# Minibinder substitutions against a RinA family transcriptional activator

A phenylalanine in a short loop between two helices is the most distinctive residue of the site examined here. The target was a RinA family phage transcriptional activator from Bacillales, possibly a single domain of it, and the binder was a 72-residue helical miniprotein. All structures were computed, and every statement about binding is a prediction from a modeled interface, not a measurement.

Target sequence: MRLTTAIKPRPATFKHIEAELYGYHETKKEIRRLREEILSGGQRDDDDNTGAGSNSTRTPGRPTERIATRLMTDKRLRNLEEIVEAIDNIYDSVPDHYKEMINIKYWSNKNFKWSEVANECFVHPNTATKMRSEVITLIADKLGWR

Starting binder: MKKSFIKKFKKFLSSGNSDFSDDEIYGLNKLIEKYEKGKISDEEFKKILKKLLKIHKKNSKDYKEWIKKLKQ

Structure prediction before any mutation:
């Protein structure tokens, strides 16, 4: 069965999407951490300037620095959310044997070779290679990456 | 699992009369091999076989017949 007729992304993009698949759970953890920072960010951690005459007691609290840090955090969060959303969307849309392939290859932490993934999924090795390319292509297309 | 089911299914897959592709037959035979070596349980075999039959041919006469036989 063929999920897409779209053209495979460029080799570098292909490898980048595989790296994002491998890191998917860590990316989700980082998204949660960043969201928590934003929700709690209304609380100032500035103290009075009572540390005069002592070593490095001041926190970074200048308004310009806080705005720049917030803007970079927002950009980082949006980028990570887009990637995770694309992976989630494609994962939810593919048939169960594609889901199984993704879990075994990228999320099992067992460093399976593709021939071993094929064995675990009970498909021909050529089928496993085709499934790999289809999933990566679908994610690339969802992200608009070439 | 009934040994007659496995024997009949293997004979069917090798017969040339199925509407499954050669790649699909390869995967089904690998599942049977792992089961016969005792590496997966009856429950695991039935679960995986149902998934593979569904994936290969939802509208297939062979899929429907073998799923029915599996439930017996």
């Amino acid at each position: 069965m063929r999920l897409t007729t779209a053209i495979k992304p460029r080799p570098a993009t292909f490898k980048h999407i595989e790296a994002e698949l491998y890191g998917y759970h860590e990316t989700k953890k980082e998204i949660r951490r960043l969201r928590e920072e934003i929700l709690s960010g209304g609380q100032r951690d500035d103290d009075d300037n009572t540390g005069a005459g002592s070593n490095s007691t001041r926190t970074p609290g200048r308004p310009t620095e806080r705005i720049a840090t917030r803007l970079m955090t927002d950009k980082r969060l949006r980028n990570l959310e887009e990637i995770v959303e694309a992976i989630d969307n494609i994962y939810d849309s593919v048939p169960d044997h594609y889901k199984e392939m993704i879990n075994i290859k990228y999320w099992s932490n067992k460093n399976f070779k593709w021939s071993e993934v094929a064995n675990e999924c009970f498909v021909h090795p050529n089928t496993a290679t085709k499934m790999r390319s289809e999933v990566i292509t679908l994610i690339a297309d969802k992200l608009g990456w070439r | 699992m009934k040994k007659s089911f496995i024997k009949k299914f293997k004979k069917f897959l090798s017969s040339g009369n199925s509407d499954f592709s050669d790649d699909e037959i390869y995967g089904l035979n690998k599942l049977i091999e792992k089961y016969e070596k005792g590496k997966i349980s009856d429950e695991e075999f039935k679960k995986i076989l149902k998934k593979l039959l569904k994936i290969h041919k939802k509208n297939s006469k062979d899929y429907k017949e073998w799923i029915k036989k599996l439930k017996q």

Each mutant was built on the best design so far, called the parent sequence, and compared with it. The starting binder could not be placed on the target with confidence.

## Binder helices 2 and 3

The first mutant, Y26->F with I48->A, was flagged as probably looser than the parent sequence. It removed a hydroxyl from helix 2 and shortened a hydrophobic side chain in helix 3. Neither design had a reliable binding mode, so the decline could not be traced to a contact.

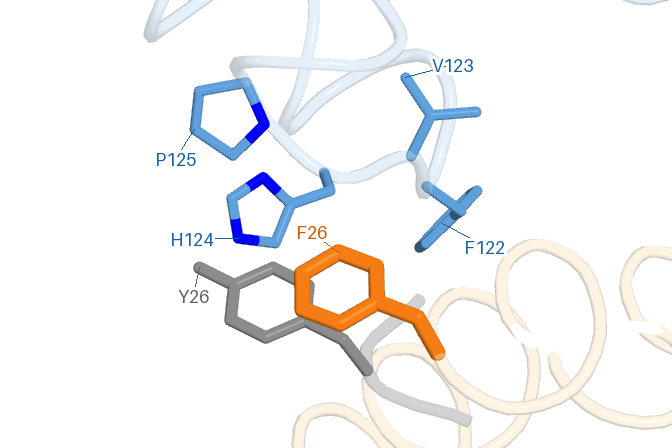
Y26->F near target F122, V123, H124 and P125, with the old side chain in gray, the new one in orange and target residues in blue. Only one of the repeated predictions is pictured each time, with dashes for its possible hydrogen bonds; the description keeps to bonds found in a majority of the models.

Following G27->M, the complex was predicted to be less stable. A long, flexible side chain was added to helix 2 where there had been none, but the binder's placement remained uncertain.

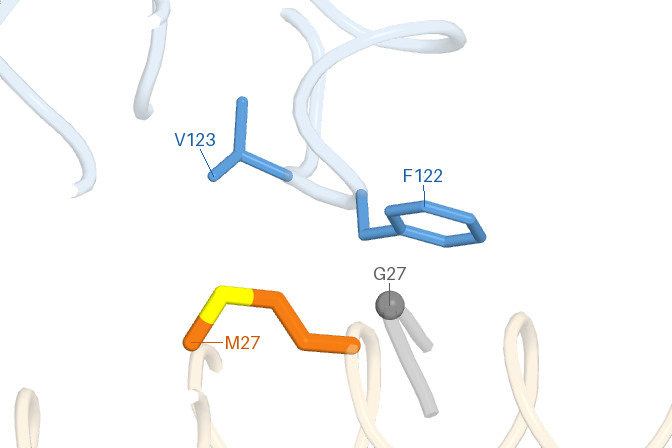
G27->M with target F122 and V123.

The L52->T, I55->L mutant was expected to lose affinity. Both positions lie in helix 3, where threonine is less hydrophobic and less helix-favoring than the leucine it replaced. No dependable contacts were available to explain the result.

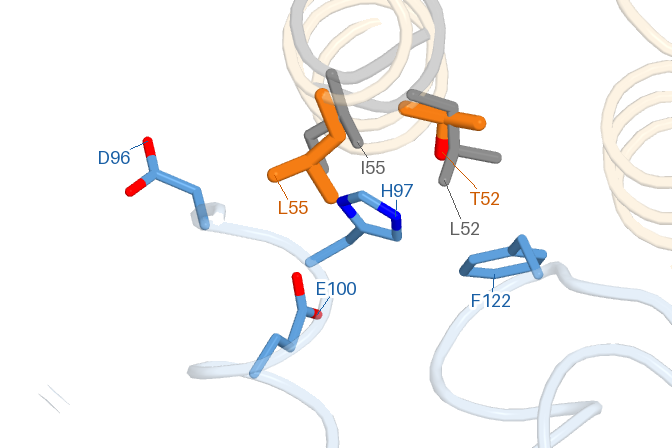
L52->T and I55->L with target D96, H97, E100 and F122, the parent overlaid on the mutant's pose.

D23->N was flagged as probably indistinguishable from the parent sequence. It removed a negative charge from helix 2 while keeping the side chain's size. The binding mode stayed unresolved, and the substitution was not kept.

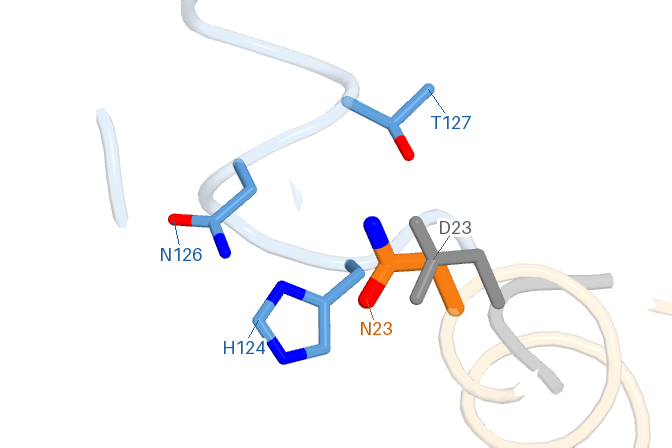
D23->N with target H124, N126 and T127.

With K34->E and L52->I, the modeled complex was less stable. This mutant reversed a charge in helix 2 and moved a side-chain branch closer to the backbone in helix 3. It too lacked a well-defined interface.

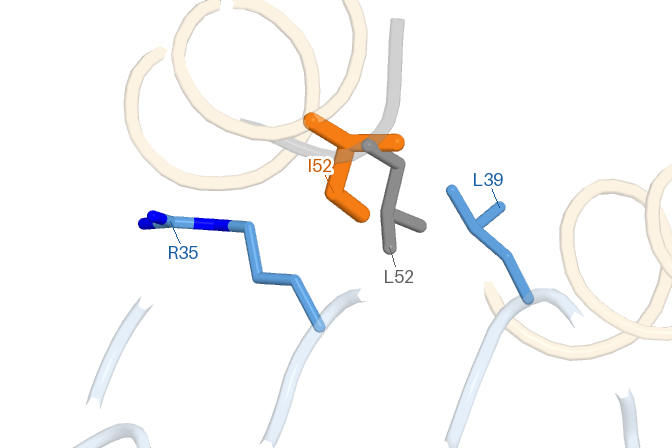
L52->I with target R35 and L39, the parent overlaid on the mutant's pose.

The mutant combining L31->M and L52->V was predicted to lose affinity. Both positions stayed hydrophobic, one more flexible and the other smaller, and the uncertain model did not show which mattered.

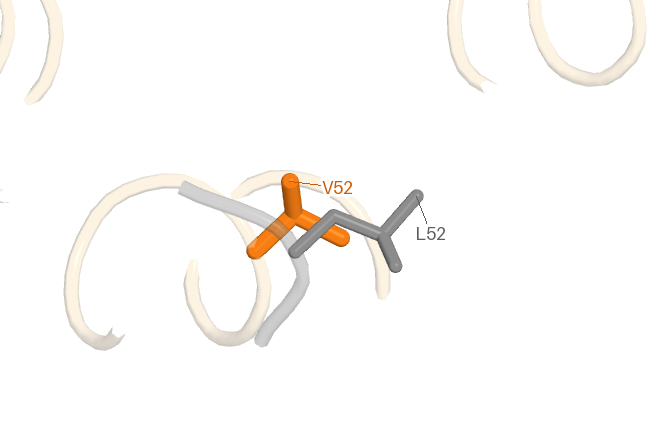
L52->V, the parent overlaid on the mutant's pose, with no target residue close enough to draw.

G27->N with I55->L was flagged as a probably looser binder. A small amide in helix 2 and an exchange of hydrophobic isomers in helix 3 left the binder without a settled position.

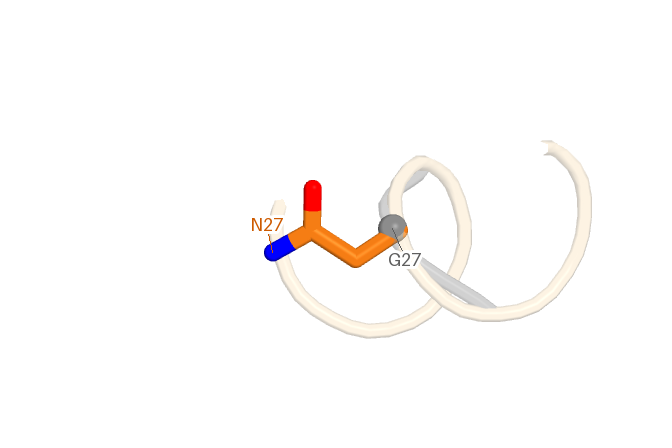
G27->N, the parent overlaid on the mutant's pose, with no target residue within drawing range.

After D23->N and G27->F, the computed stability of the complex fell. D23->N alone had made little difference, which suggested that the bulky ring at position 27 was unfavorable, although no trustworthy contacts showed why.

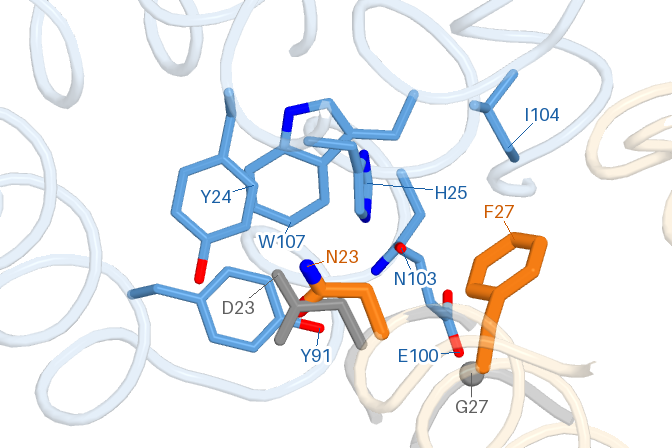
D23->N and G27->F with target residues including Y24, H25, Y91 and W107, the parent overlaid on the mutant's pose.

The Y26->M mutant was expected to bind more weakly. It traded an aromatic ring in helix 2 for a flexible thioether, and its orientation on the target was again undetermined.

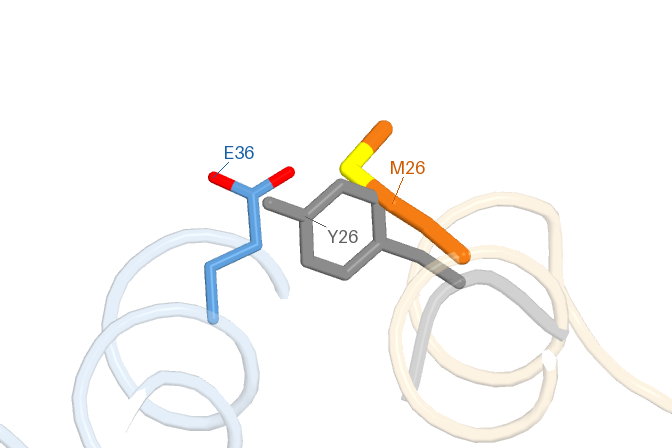
Y26->M with target E36, the parent overlaid on the mutant's pose.

## Binder positions 30, 34 and 55

K30->H with K34->A was flagged as probably looser than the parent sequence. Two positive charges, one turn apart on helix 2, were removed, and no credible interface emerged. The parent sequence was therefore still the starting binder.

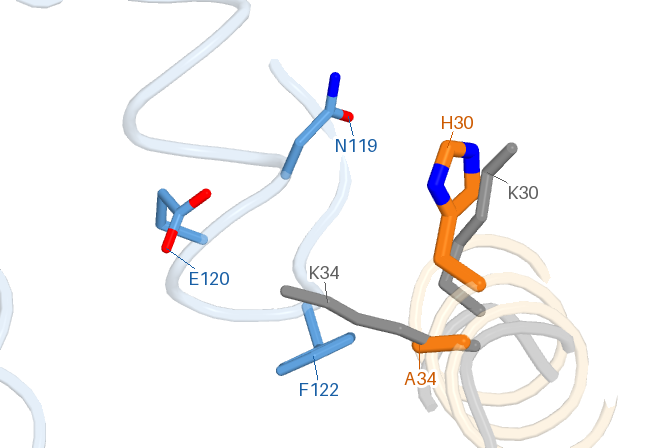
K30->H and K34->A with target N119, E120 and F122.

Following I55->R, the complex was predicted to be far more stable, and the binder took up a well-defined position. From helix 3, the arginine packed against target H97, formed a salt bridge with target E100 and hydrogen-bonded to the backbone of target C121.

Arginine's long chain ends in a flat, positively charged group with several hydrogen-bond donors. It can engage a carboxylate and a backbone carbonyl at once, which isoleucine cannot, and this probably anchored the binder. The mutant became the parent sequence.

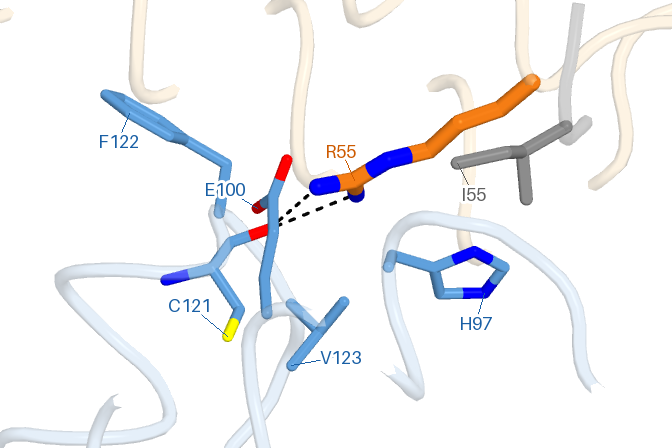
I55->R with target H97, E100, C121, F122 and V123.

The K30->L, E65->K mutant was predicted to gain affinity. Binder K30 had only grazed target F122, whereas leucine packed against both F122 and target N119, as would suit a hydrophobic side chain beside an aromatic ring. Position 65, in helix 4, made no persistent target contact with either residue. The visible change was thus at position 30, but the two substitutions were not tested separately. Both were carried forward, and in this new parent sequence binder R55 also hydrogen-bonded to the backbone of target F122.

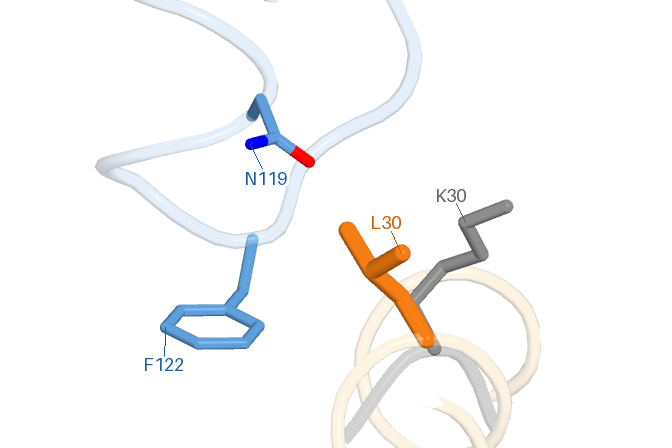
K30->L with target N119 and F122.

## The target surface from H97 to T127

D23->G with R55->N was flagged as probably far looser than the parent sequence, and the binder could no longer be placed reliably. Binder D23 had packed against target T127 and hydrogen-bonded to it, which glycine has no side chain to do. Asparagine is uncharged and much shorter than arginine, so it was unlikely to bridge target E100 and the backbone of C121 and F122. Either loss could have contributed.

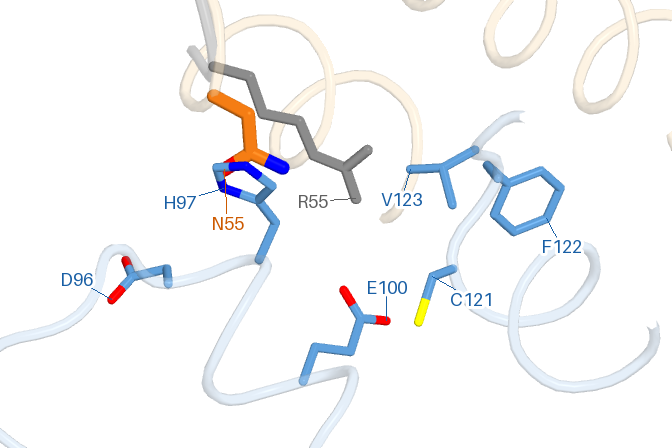
R55->N with target D96, H97, E100, C121, F122 and V123.

Following L30->W, the modeled complex was less stable. Tryptophan kept the packing against target N119 and F122 and added a hydrogen bond to the N119 backbone. The contacts therefore did not explain the decline, though the large, rigid ring may have fitted less well than leucine.

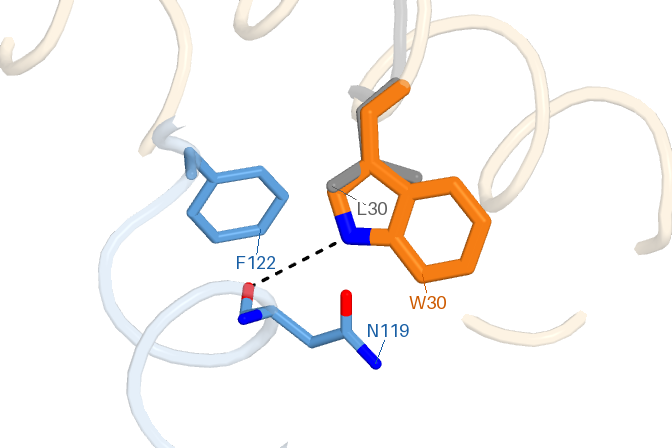
L30->W with target N119 and F122.

The G27->R, R55->M mutant was expected to lose a great deal of affinity, and its binding mode was undefined. Binder G27 had lain just within reach of target F122, where a long side chain might cause crowding. Methionine offered some of arginine's length at position 55, but neither the charge for target E100 nor donors for the target backbone.

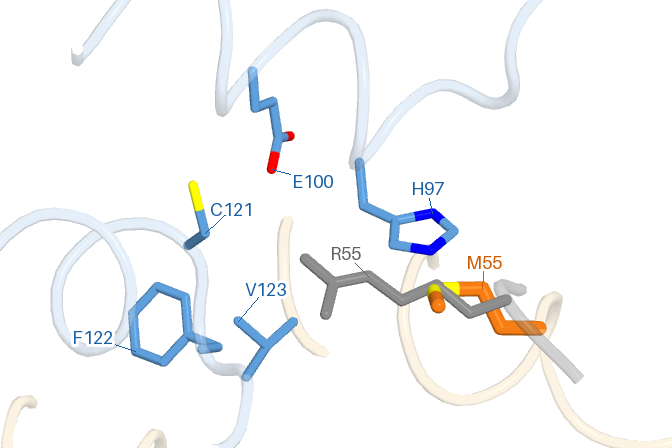
R55->M with target H97, E100, C121, F122 and V123.

Y26->D with R55->M was flagged as probably much looser than the parent sequence, again with no dependable placement. Binder Y26 had packed against target V123 and H124, a surface that a short, charged aspartate would be expected to cover poorly. The polar contacts of binder R55 were removed at the same time, so the cost could not be apportioned.

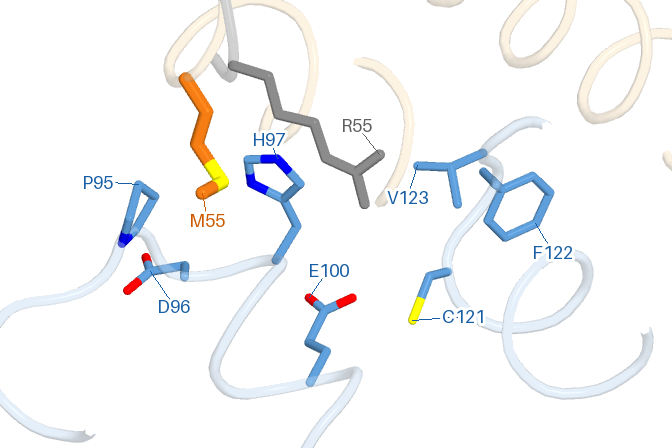
R55->M with target residues including H97, E100, C121 and F122, the mutant overlaid on the parent's pose.

After L52->I and R55->K, the complex was predicted to be far less stable. Isoleucine still packed against target F122, as leucine had, while lysine made no lasting contact with the target. This suggested that positive charge alone could not reproduce arginine's interactions, although an effect of L52->I was not excluded.

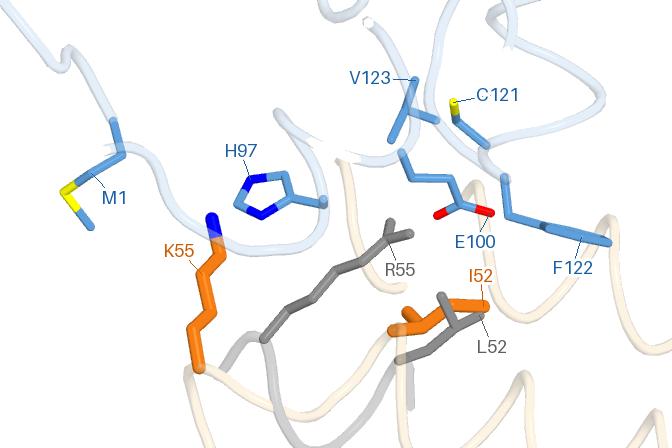
L52->I and R55->K with target residues including H97, E100, C121 and F122.

The D23->Q, G27->E mutant was predicted to bind far more weakly. Glutamine kept the hydrogen bond to target T127 but packed against target H124 in place of T127. Glutamate, where glycine had barely reached the target, packed against target F122 and V123 and hydrogen-bonded to the H124 backbone.

The rest of the interface also shifted. Binder Y26 moved from target V123 to P125, and binder K34 gained a hydrogen bond to the backbone of target N119. In helix 3, binder K51 lost its packing against target E100, and R55 lost its salt bridge to the same residue. The larger side chains may have displaced the binder, gaining contacts along helix 2 at the expense of more valuable ones at E100.

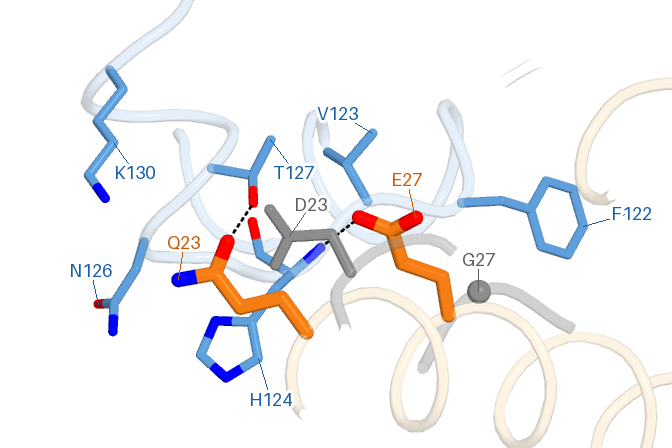
D23->Q and G27->E with target F122, V123, H124, N126, T127 and K130.

## The complete interface

The best design carried K30->L, I55->R and E65->K. It was predicted to bind far better than the starting binder, with a confidently modeled interface.

Final binder: MKKSFIKKFKKFLSSGNSDFSDDEIYGLNLLIEKYEKGKISDEEFKKILKKLLKRHKKNSKDYKKWIKKLKQ

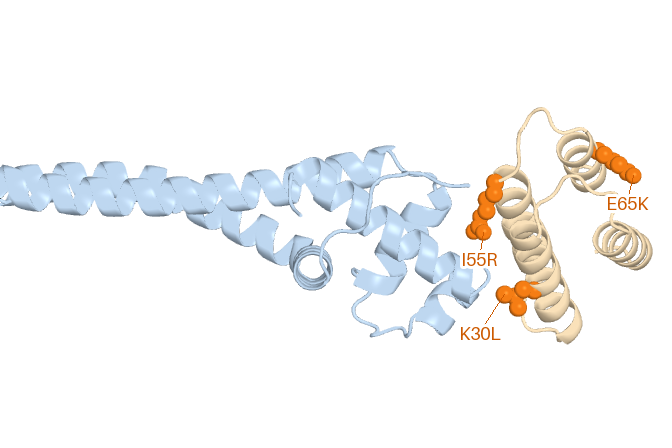
The final complex, with the target in pale blue, the binder in pale orange and the side chains that differ from the start as orange spheres.

Above all, the predictions favored arginine at binder position 55, packed against target H97, paired with target E100 and hydrogen-bonded to the backbone of target C121 and F122. Binder K51 supplied a further salt bridge to E100. Every mutant that replaced this arginine, even with lysine, was predicted to be far weaker, although each also carried a second substitution.

Target F122 formed the hydrophobic center, surrounded by binder L30, L31, I48, L52 and K34, the last presumably through its aliphatic stem. At position 30, the models preferred the medium-sized leucine to tryptophan. Farther along the target, the aromatic binder Y26 covered V123 and H124, and the short, polar D23 hydrogen-bonded to T127.

Glycine was retained at binder position 27, since every mutant with a side chain there fared worse, though most included another change. The predictions thus favored keeping that position small, surrounding target F122 with aliphatic side chains, and avoiding added contacts that cost the arginine its salt bridge to target E100.